Designing a nanobody against a MORN repeat protein

How does a binder cover a patch of oily and aromatic side chains while satisfying the backbone groups within it and the charges around its rim? That is the problem posed by this site on a MORN repeat variant from Flavobacteriaceae.

Target sequence, possibly one domain of the protein: MKKSILFSLLFMISGISLSQPIHLENRYGKKVLFVEDRSIKNEDRYGEKLYHWDGVTIRRKDRYGDKLYHISRNEVRHKNRYGEKLYFFDGQTIRTKDRFGRKLYFLDGRVLREKDKYGEAIFYFKGIPERWVLIATVGYL

Starting nanobody: QLQLVESGGGLVQAGGSMRLSCAASRNPDFPTMGWHRQAPGKQRELVAKIFFSVAKYADSVKGRFTISRDNTKNTVYLQMNSLKVEDTAVYYCAAKAYNRPEEYWGQGTQVTVSS

The two are predicted to dock like this:
Amino acid sequence: MKKSILFSLLFMISGISLSQPIHLENRYGKKVLFVEDRSIKNEDRYGEKLYHWDGVTIRRKDRYGDKLYHISRNEVRHKNRYGEKLYFFDGQTIRTKDRFGRKLYFLDGRVLREKDKYGEAIFYFKGIPERWVLIATVGYL
Amino acid sequence: QLQLVESGGGLVQAGGSMRLSCAASRNPDFPTMGWHRQAPGKQRELVAKIFFSVAKYADSVKGRFTISRDNTKNTVYLQMNSLKVEDTAVYYCAAKAYNRPEEYWGQGTQVTVSS
Repeated sequence: MKKSILFSLLFMISGISLSQPIHLENRYGKKVLFVEDRSIKNEDRYGEKLYHWDGVTIRRKDRYGDKLYHISRNEVRHKNRYGEKLYFFDGQTIRTKDRFGRKLYFLDGRVLREKDKYGEAIFYFKGIPERWVLIATVGYL
Repeated sequence: QLQLVESGGGLVQAGGSMRLSCAASRNPDFPTMGWHRQAPGKQRELVAKIFFSVAKYADSVKGRFTISRDNTKNTVYLQMNSLKVEDTAVYYCAAKAYNRPEEYWGQGTQVTVSS
């Protein structure tokens, strides 16, 4: 059997949606967002598309939507690569602006917390979120 | 240019009800909207906010006040029931824009509860 056929079969078998609901605070909290592929939807998989990740930019709704965030390495900027510095990834910590910024949030496994690992839980993710997912949720804060 | 416009304030007797409204002139991109108040000689305090259709309230207003939102009109409401003299304050609408750090504020509307 060719490797491409086996890969396609494994993909189909694991094609049960890695649904990634986002809850307030903990896994029993209100489901507020839903991650599916490169989209974030309102509440669940039937919800309105709110944000789209094109690999570099978080956009409103879909791949034609207005640019919201640009993510390059550890830097997060408003709209595009020349935009205002908004956040910086420092390991599990999200800082304001750049690596010298104040601690804003902390990713404690599947839980986004205020400031550090002792902070109040804000969001719960079904799986460990990709960076763009984190930033899309942080936009609410 | 963004503006928050409050309406609905005024004079009301204790035990009465009042509904405040706040409309955003544009931009449905306010994931958080809410109400704060400032009584004479006091610091501004949170009254209620709505975040992902989940409302949170100050303890002093729980059970009496209800925040709600109409996304089609970019409007947030504060229904105030069983009003008390201590609810007398200037009420401010506030909104947090998506992907921006600052909050936006309305001019405020006076609510006066007479005994």

All structures and outcomes here come from a predictive model, and real binding may differ. Residues are numbered sequentially along each chain, not by an antibody scheme. Substitutions are always in the nanobody, and each mutant is built on and compared with the running best.

What does Pro31Ser/Phe51Leu do to the starting design?

Prediction: It ranks better and becomes the running best. In CDR1, Ser31 keeps proline's contact with target Tyr140 and adds a hydrogen bond to its backbone. In CDR2, the smaller Leu51 retains target Tyr140 but gives up Leu24, Phe123 and Leu141, while binder Phe52 gains a backbone hydrogen bond to target Lys30. The new bonds may outweigh the lost packing, though neither substitution can be credited alone.

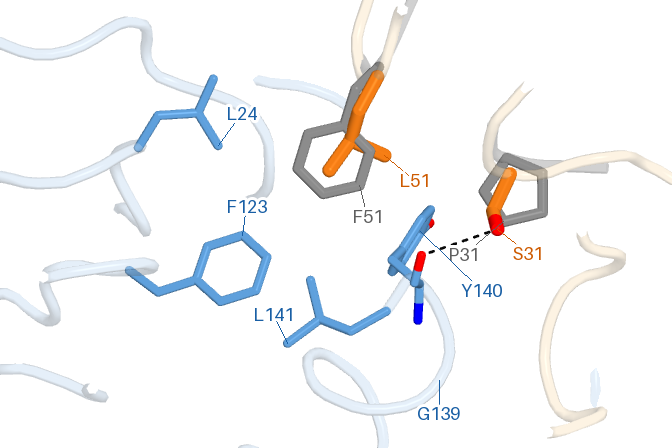
Pro31Ser/Phe51Leu, with old side chains gray, new ones orange, and target residues including Leu24, Phe123 and Tyr140 blue. Throughout, dashed lines are the polar contacts of just the one model drawn; the text goes by what most predictions agree on, which may be fewer bonds.

How does Leu51Phe/Ala97Leu fare?

Prediction: It ranks far worse, and the nanobody can no longer be placed reliably. Leu51 lay against target Tyr140, and Ala97 in CDR3 only grazed target Gly139. The starting design accommodates Phe51, which casts suspicion on Leu97 or the combination.

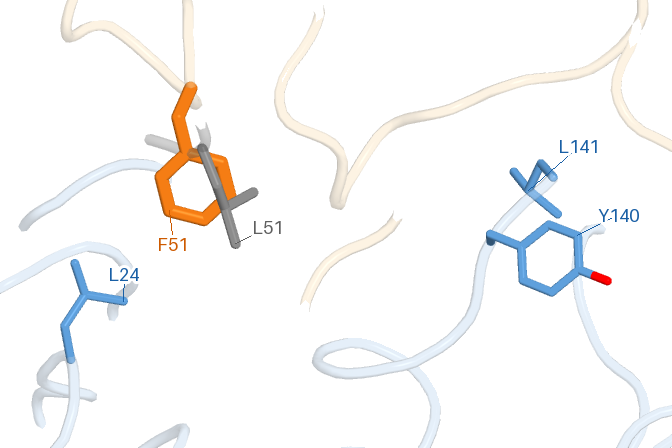
Leu51Phe beside target Leu24, Tyr140 and Leu141.

What about Lys96Val/Tyr98Leu in CDR3?

Prediction: The pair is expected to hurt greatly. Lys96 and Tyr98 donated hydrogen bonds to the target backbone at Gly139 and Ala136, respectively. Hydrocarbon side chains cannot do this, which may matter, but the mutant's position is too uncertain to tell.

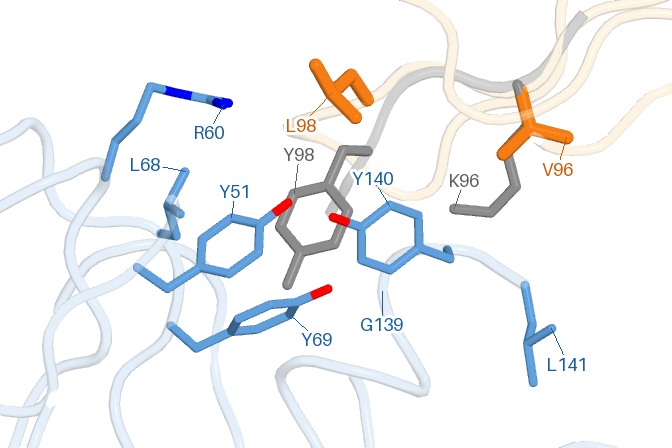
Lys96Val/Tyr98Leu laid onto the earlier pose, near target Tyr69, Gly139 and Tyr140.

What happens with Asp29Arg/Ser31Asn in CDR1?

Prediction: Predicted affinity is much lower, with no dependable binding arrangement. Asp29 formed a salt bridge with target Arg60, so arginine may turn attraction into repulsion. Asparagine may also fit poorly where serine bonded to the backbone of target Tyr140.

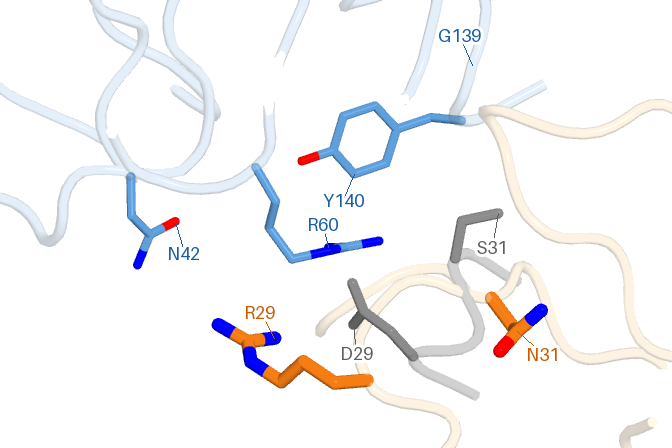
Asp29Arg/Ser31Asn laid onto the earlier pose, near target Arg60 and Tyr140.

How does Ser31Val/Tyr98Asn compare?

Prediction: The calculation strongly disfavors it and settles on no clear complex. Valine lacks the hydroxyl that bonded to target Tyr140, while asparagine puts a small polar group where a ring met target Tyr51, Tyr69 and Tyr140. Either could be costly.

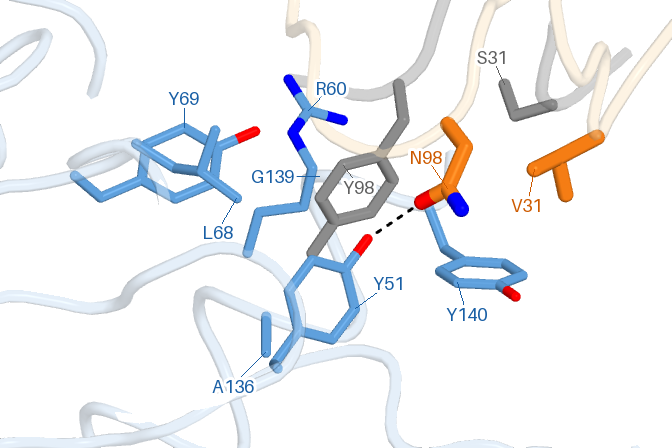
Ser31Val/Tyr98Asn among target Tyr51, Tyr69 and Tyr140.

What follows from Phe52Gly/Ser53Thr in CDR2?

Prediction: It is predicted to diminish binding sharply, leaving the docking uncertain. Phe52 nestled among target Leu24, Val32, Leu33, Phe123 and Tyr140, whereas Ser53 hardly reached target Lys30. Stripping the ring from that hydrophobic cluster is the likelier cause, although it is not tested alone.

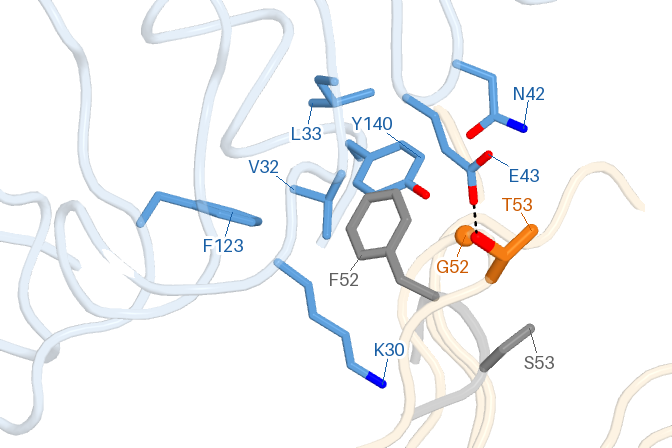
Phe52Gly/Ser53Thr with target Lys30, Val32, Leu33 and Phe123.

Where does Tyr98Ile/Glu103Asp rank?

Prediction: It ranks far worse. Ile98 keeps target Tyr140 but loses tyrosine's contacts with target Tyr51, Tyr69, Ala136 and Gly139. Binder Lys96 also loses its hydrogen bond to target Gly139. Neither acid at position 103 engages the target consistently.

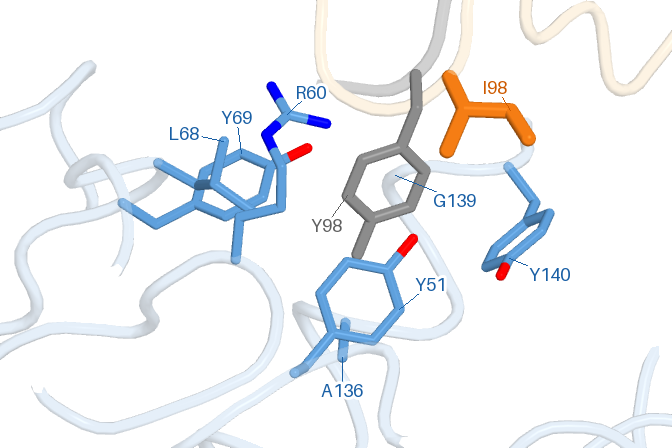
Tyr98Ile with target Tyr51, Tyr69, Ala136 and Tyr140.

And Tyr98Ile alone?

Prediction: It is expected to help and becomes the running best. Ile98 again touches only target Tyr140, but binder Asn99 now hydrogen bonds to target Tyr51 and Tyr69, perhaps using room the ring vacates. That seems to offset losing the salt bridge from Asp29 to target Arg60 and Leu51's packing with target Tyr140. The previous mutant differs only by Glu103Asp, whose cost no direct contact explains.

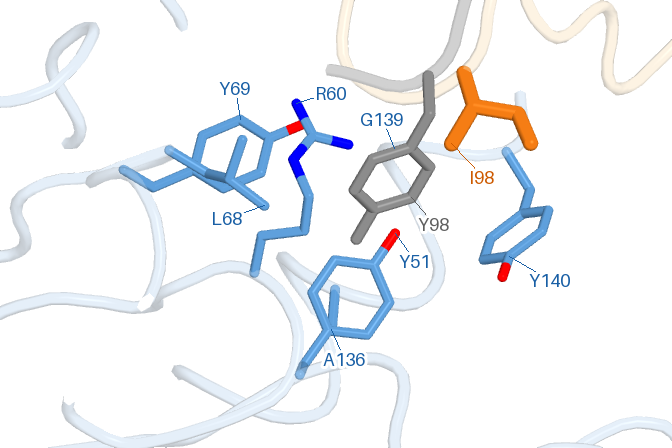
Tyr98Ile near target Tyr51, Tyr69 and Tyr140.

What is the effect of Ser31Phe/Leu51Met?

Prediction: Predicted affinity is far lower, and no trustworthy placement emerges. Phenylalanine removes serine's hydrogen bond to target Tyr140 and may crowd that spot. Leu51 only brushed target Leu24, Tyr140 and Leu141, but methionine could share the blame.

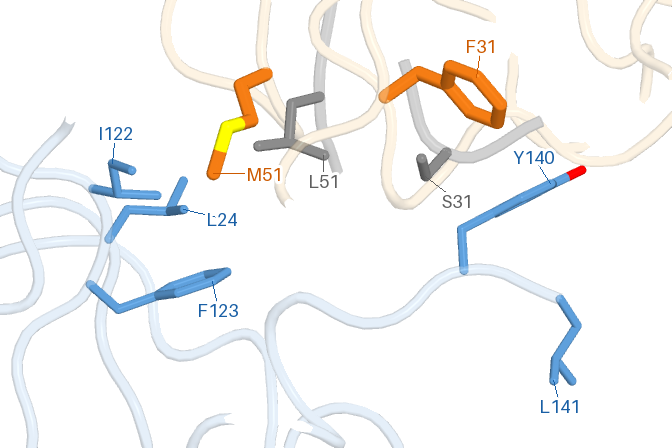
Ser31Phe/Leu51Met near target Leu24, Phe123 and Tyr140.

What does the charge reversal Arg100Glu do?

Prediction: It ranks worse. Arg100 in CDR3 skimmed target Tyr69 and Gly139, and glutamate finds no lasting partner. Such faint contacts explain little, though longer-range electrostatics may contribute.

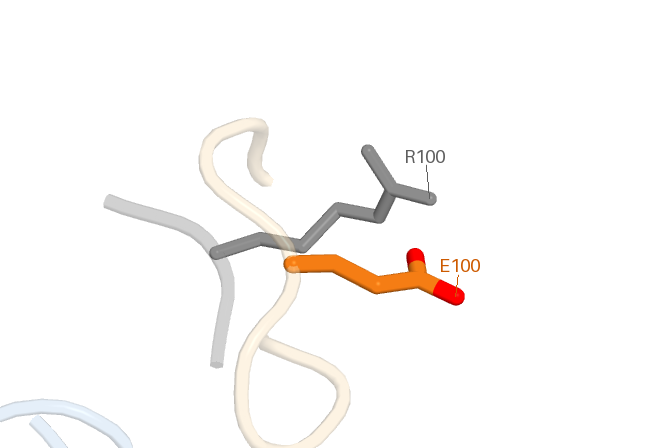
Arg100Glu, with no target residue close enough to draw.

How does Asn99Phe fare?

Prediction: It is strongly disfavored by the calculation. Phe99 lies against target Tyr51, Leu68, Tyr69 and Gly139 and still bonds through its backbone, but asparagine's side-chain hydrogen bonds to the tyrosines vanish. So do the bonds from Phe52 to target Lys30 and Lys96 to target Gyl139. Gains elsewhere, including Asp29's restored salt bridge, do not compensate, suggesting that this spot needs polar pairing more than bulk.

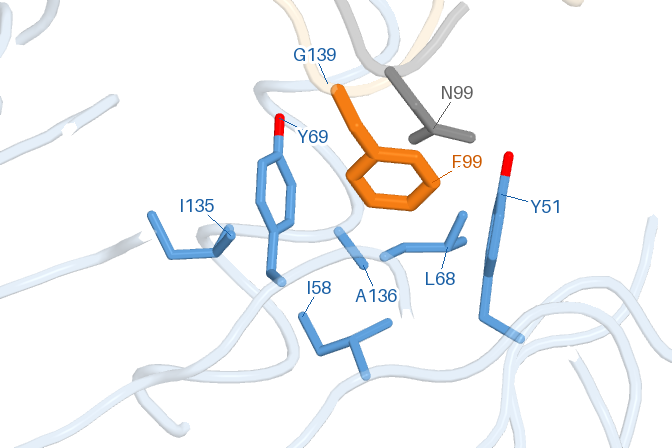
Asn99Phe among target Tyr51, Leu68, Tyr69 and Gly139.

What comes of Ser31Ala/Ile98Leu?

Prediction: It ranks about the same, so the running best stands. Both new side chains rest on target Tyr140. Serine's hydrogen bond is lost, while new ones link Arg100 to target His78 and the Asn99 backbone to target Tyr69. The serine bond therefore appears replaceable.

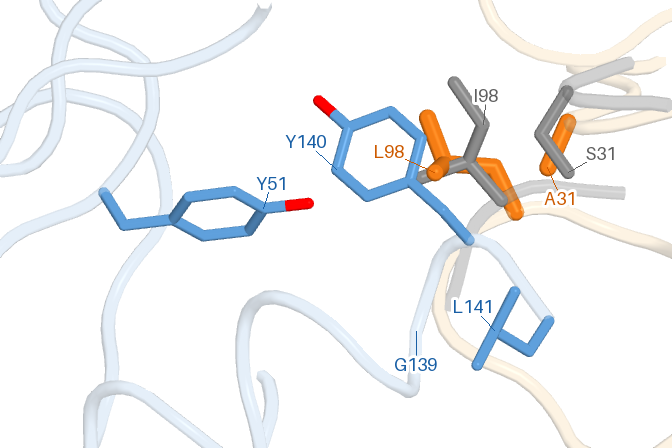
Ser31Ala/Ile98Leu beside target Gly139, Tyr140 and Leu141.

What about Asn99Asp/Arg100Tyr?

Prediction: This mutant is expected to hurt badly. Asp99 trades asparagine's bonds with target Tyr51, Tyr69 and Gly139 for contacts with target Leu68 and His78, and Tyr100 also meets that histidine. Aspartate resembles asparagine in shape but is charged and lacks its donor group, which may unravel the network.

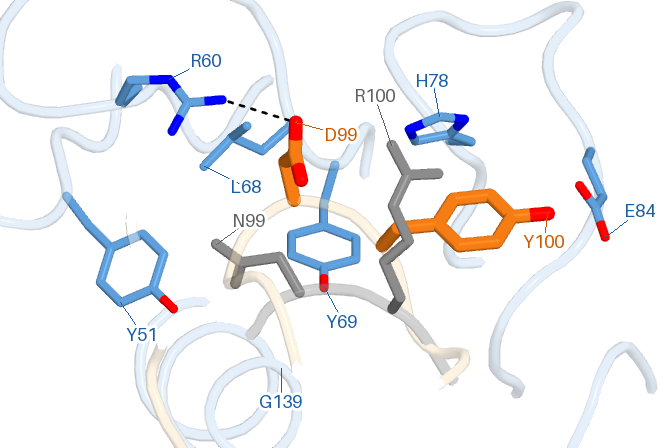
Asn99Asp/Arg100Tyr with target Tyr51, Leu68, Tyr69 and His78.

Where does Leu51Asp/Asn99Glu rank?

Prediction: It ranks far worse and yields no credible bound geometry. Asp51 would bring charge near target Leu24 and Leu141, and Glu99 replaces the amide that bonded to target Tyr51 and Tyr69. The cost of removing water from either carboxylate is a plausible reason.

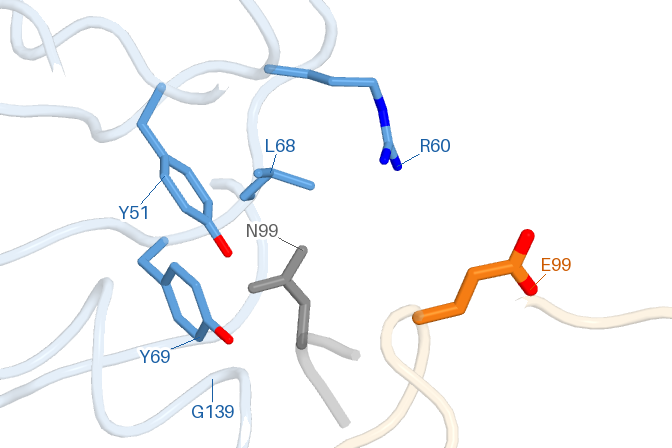
Asn99Glu laid onto the earlier pose, near target Tyr51, Tyr69 and Gly139.

What happens with Leu51Ala/Ile98Val?

Prediction: Binding is predicted to diminish greatly, and the complex is poorly defined. Both side chains shrink near target Tyr140, which Ile98 pressed against and Leu51 lightly touched. Together they may leave too little hydrophobic cover.

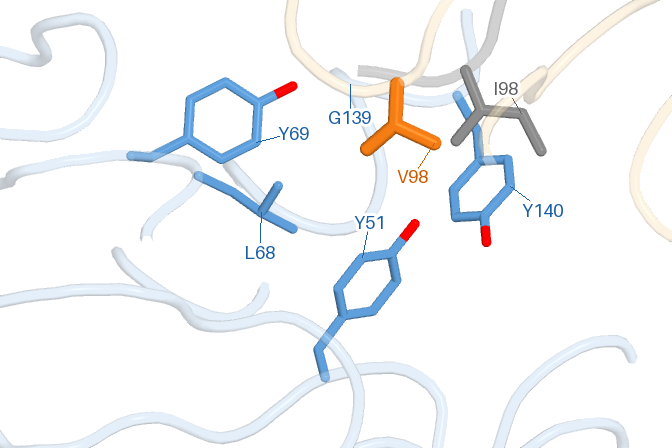
Ile98Val near target Tyr51, Tyr69 and Tyr140.

How does Asn99Trp/Pro101Val compare?

Prediction: Its predicted affinity is much lower. Trp99 leans on target His78, abandoning the bonds to target Tyr51, Tyr69 and Gly139. Val101 keeps proline's contact with target Leu86 and adds Tyr87, while binder Phe52 loses target Leu24. The missing asparagine is again a likely cause, though removing proline may also loosen CDR3.

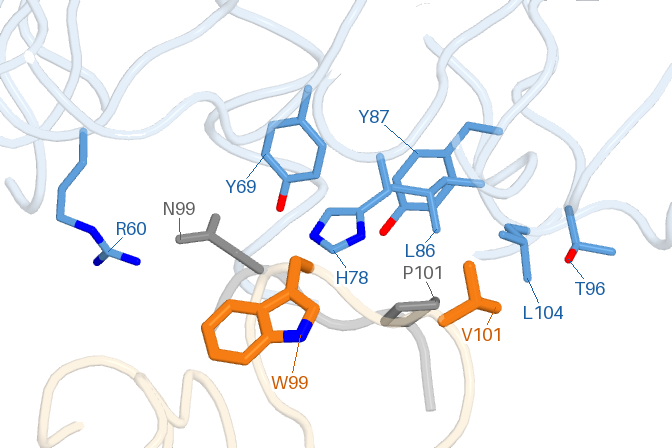
Asn99Trp/Pro101Val with target Tyr69, His78, Leu86 and Tyr87.

What does Ser31Val/Val54Lys do?

Prediction: The calculation heavily disfavors it. Lys54 in CDR2 stays against target Leu24 and gains a salt bridge with target Glu25. However, Val31 touches target Tyr140 without a hydrogen bond, and binder Asn99 loses its bonds to target Tyr51 and Tyr69. The added charge pairing apparently cannot repay those losses.

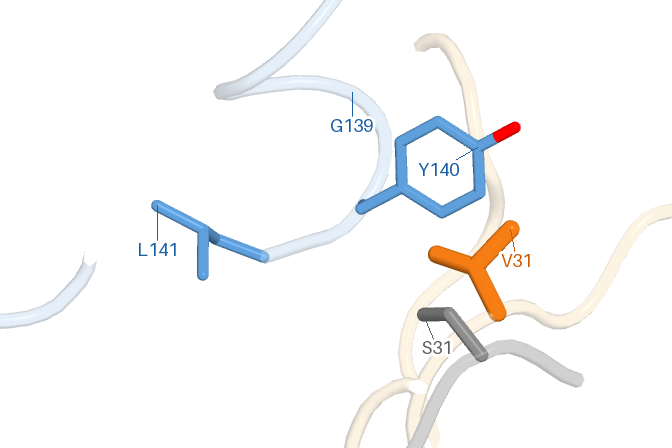
Ser31Val beside target Gly139, Tyr140 and Leu141.

What is the effect of Ser53Gly/Ala97Ile?

Prediction: It is predicted to boost binding and becomes the running best. Gly53 drops serine's faint contact with target Lys30, and Ile97, like alanine, merely grazes target Gly139. Elsewhere, binder Lys49 gains a salt bridge with target Glu114 and Leu51 settles against target Leu24, while Lys96 loses its bond to target Gly139. The benefit looks indirect, perhaps through loop shape, and cannot be assigned to either substitution.

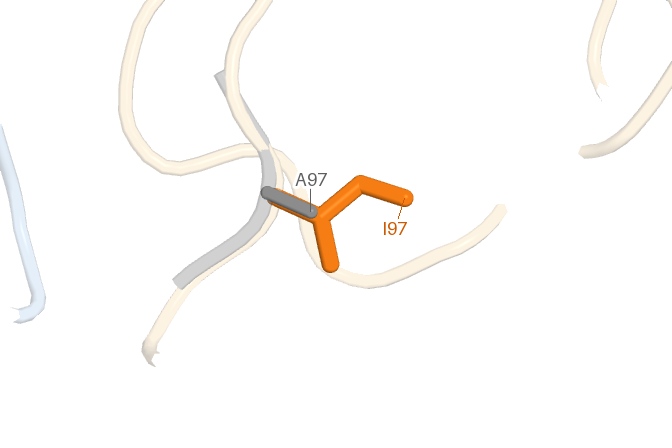
Ala97Ile, with no target residue close enough to draw.

The best design overall carries Pro31Ser/Phe51Leu/Ser53Gly/Ala97Ile/Tyr98Ile. It ranks far better than the start, and its interface is confidently predicted.

Final sequence: QLQLVESGGGLVQAGGSMRLSCAASRNPDFSTMGWHRQAPGKQRELVAKILFGVAKYADSVKGRFTISRDNTKNTVYLQMNSLKVEDTAVYYCAAKIINRPEEYWGQGTQVTVSS

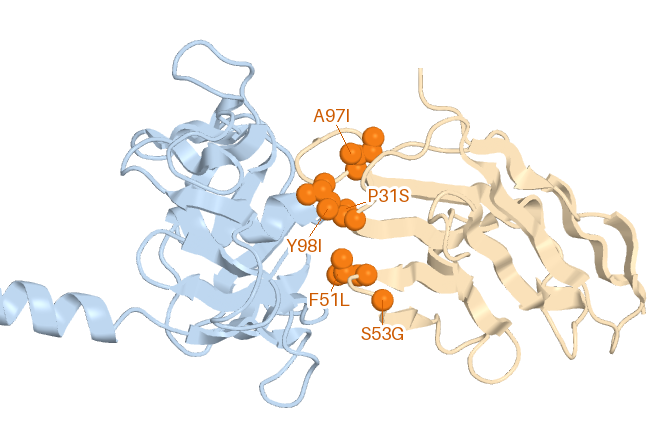
The final complex, with the target pale blue, the binder pale orange and side chains that differ from the start as orange spheres.

What does this target want from a binder?

The predictions favor hydrophobic cover around target Tyr140 combined with well-placed hydrogen bonds. Binder Phe52 supplies a ring to the cluster of target Leu24, Val32, Leu33, Phe123 and Tyr140. Binder position 98 suits isoleucine or probably leucine, and position 31 a small residue such as serine or alanine. Asn99 offers a neutral amide to target Tyr51 and Tyr69. Around this core, binder Leu51 and Val54 cover target Leu24, Lys96 meets target Leu141, and Pro101 meets target Leu86. At the rim, binder Lys49 pairs with target Glu114, and Lys56 with target Glu25 and Glu120.

In the binder, the predictions disfavor aromatic or acidic replacements for Asn99, larger residues at 31, glutamate at 100, removal of the Phe52 ring, and shrinking 51 and 98 together. Much of that evidence comes from paired substitutions, so the firmest single-position advice is to keep the amide at 99 and avoid reversing the charge at 100.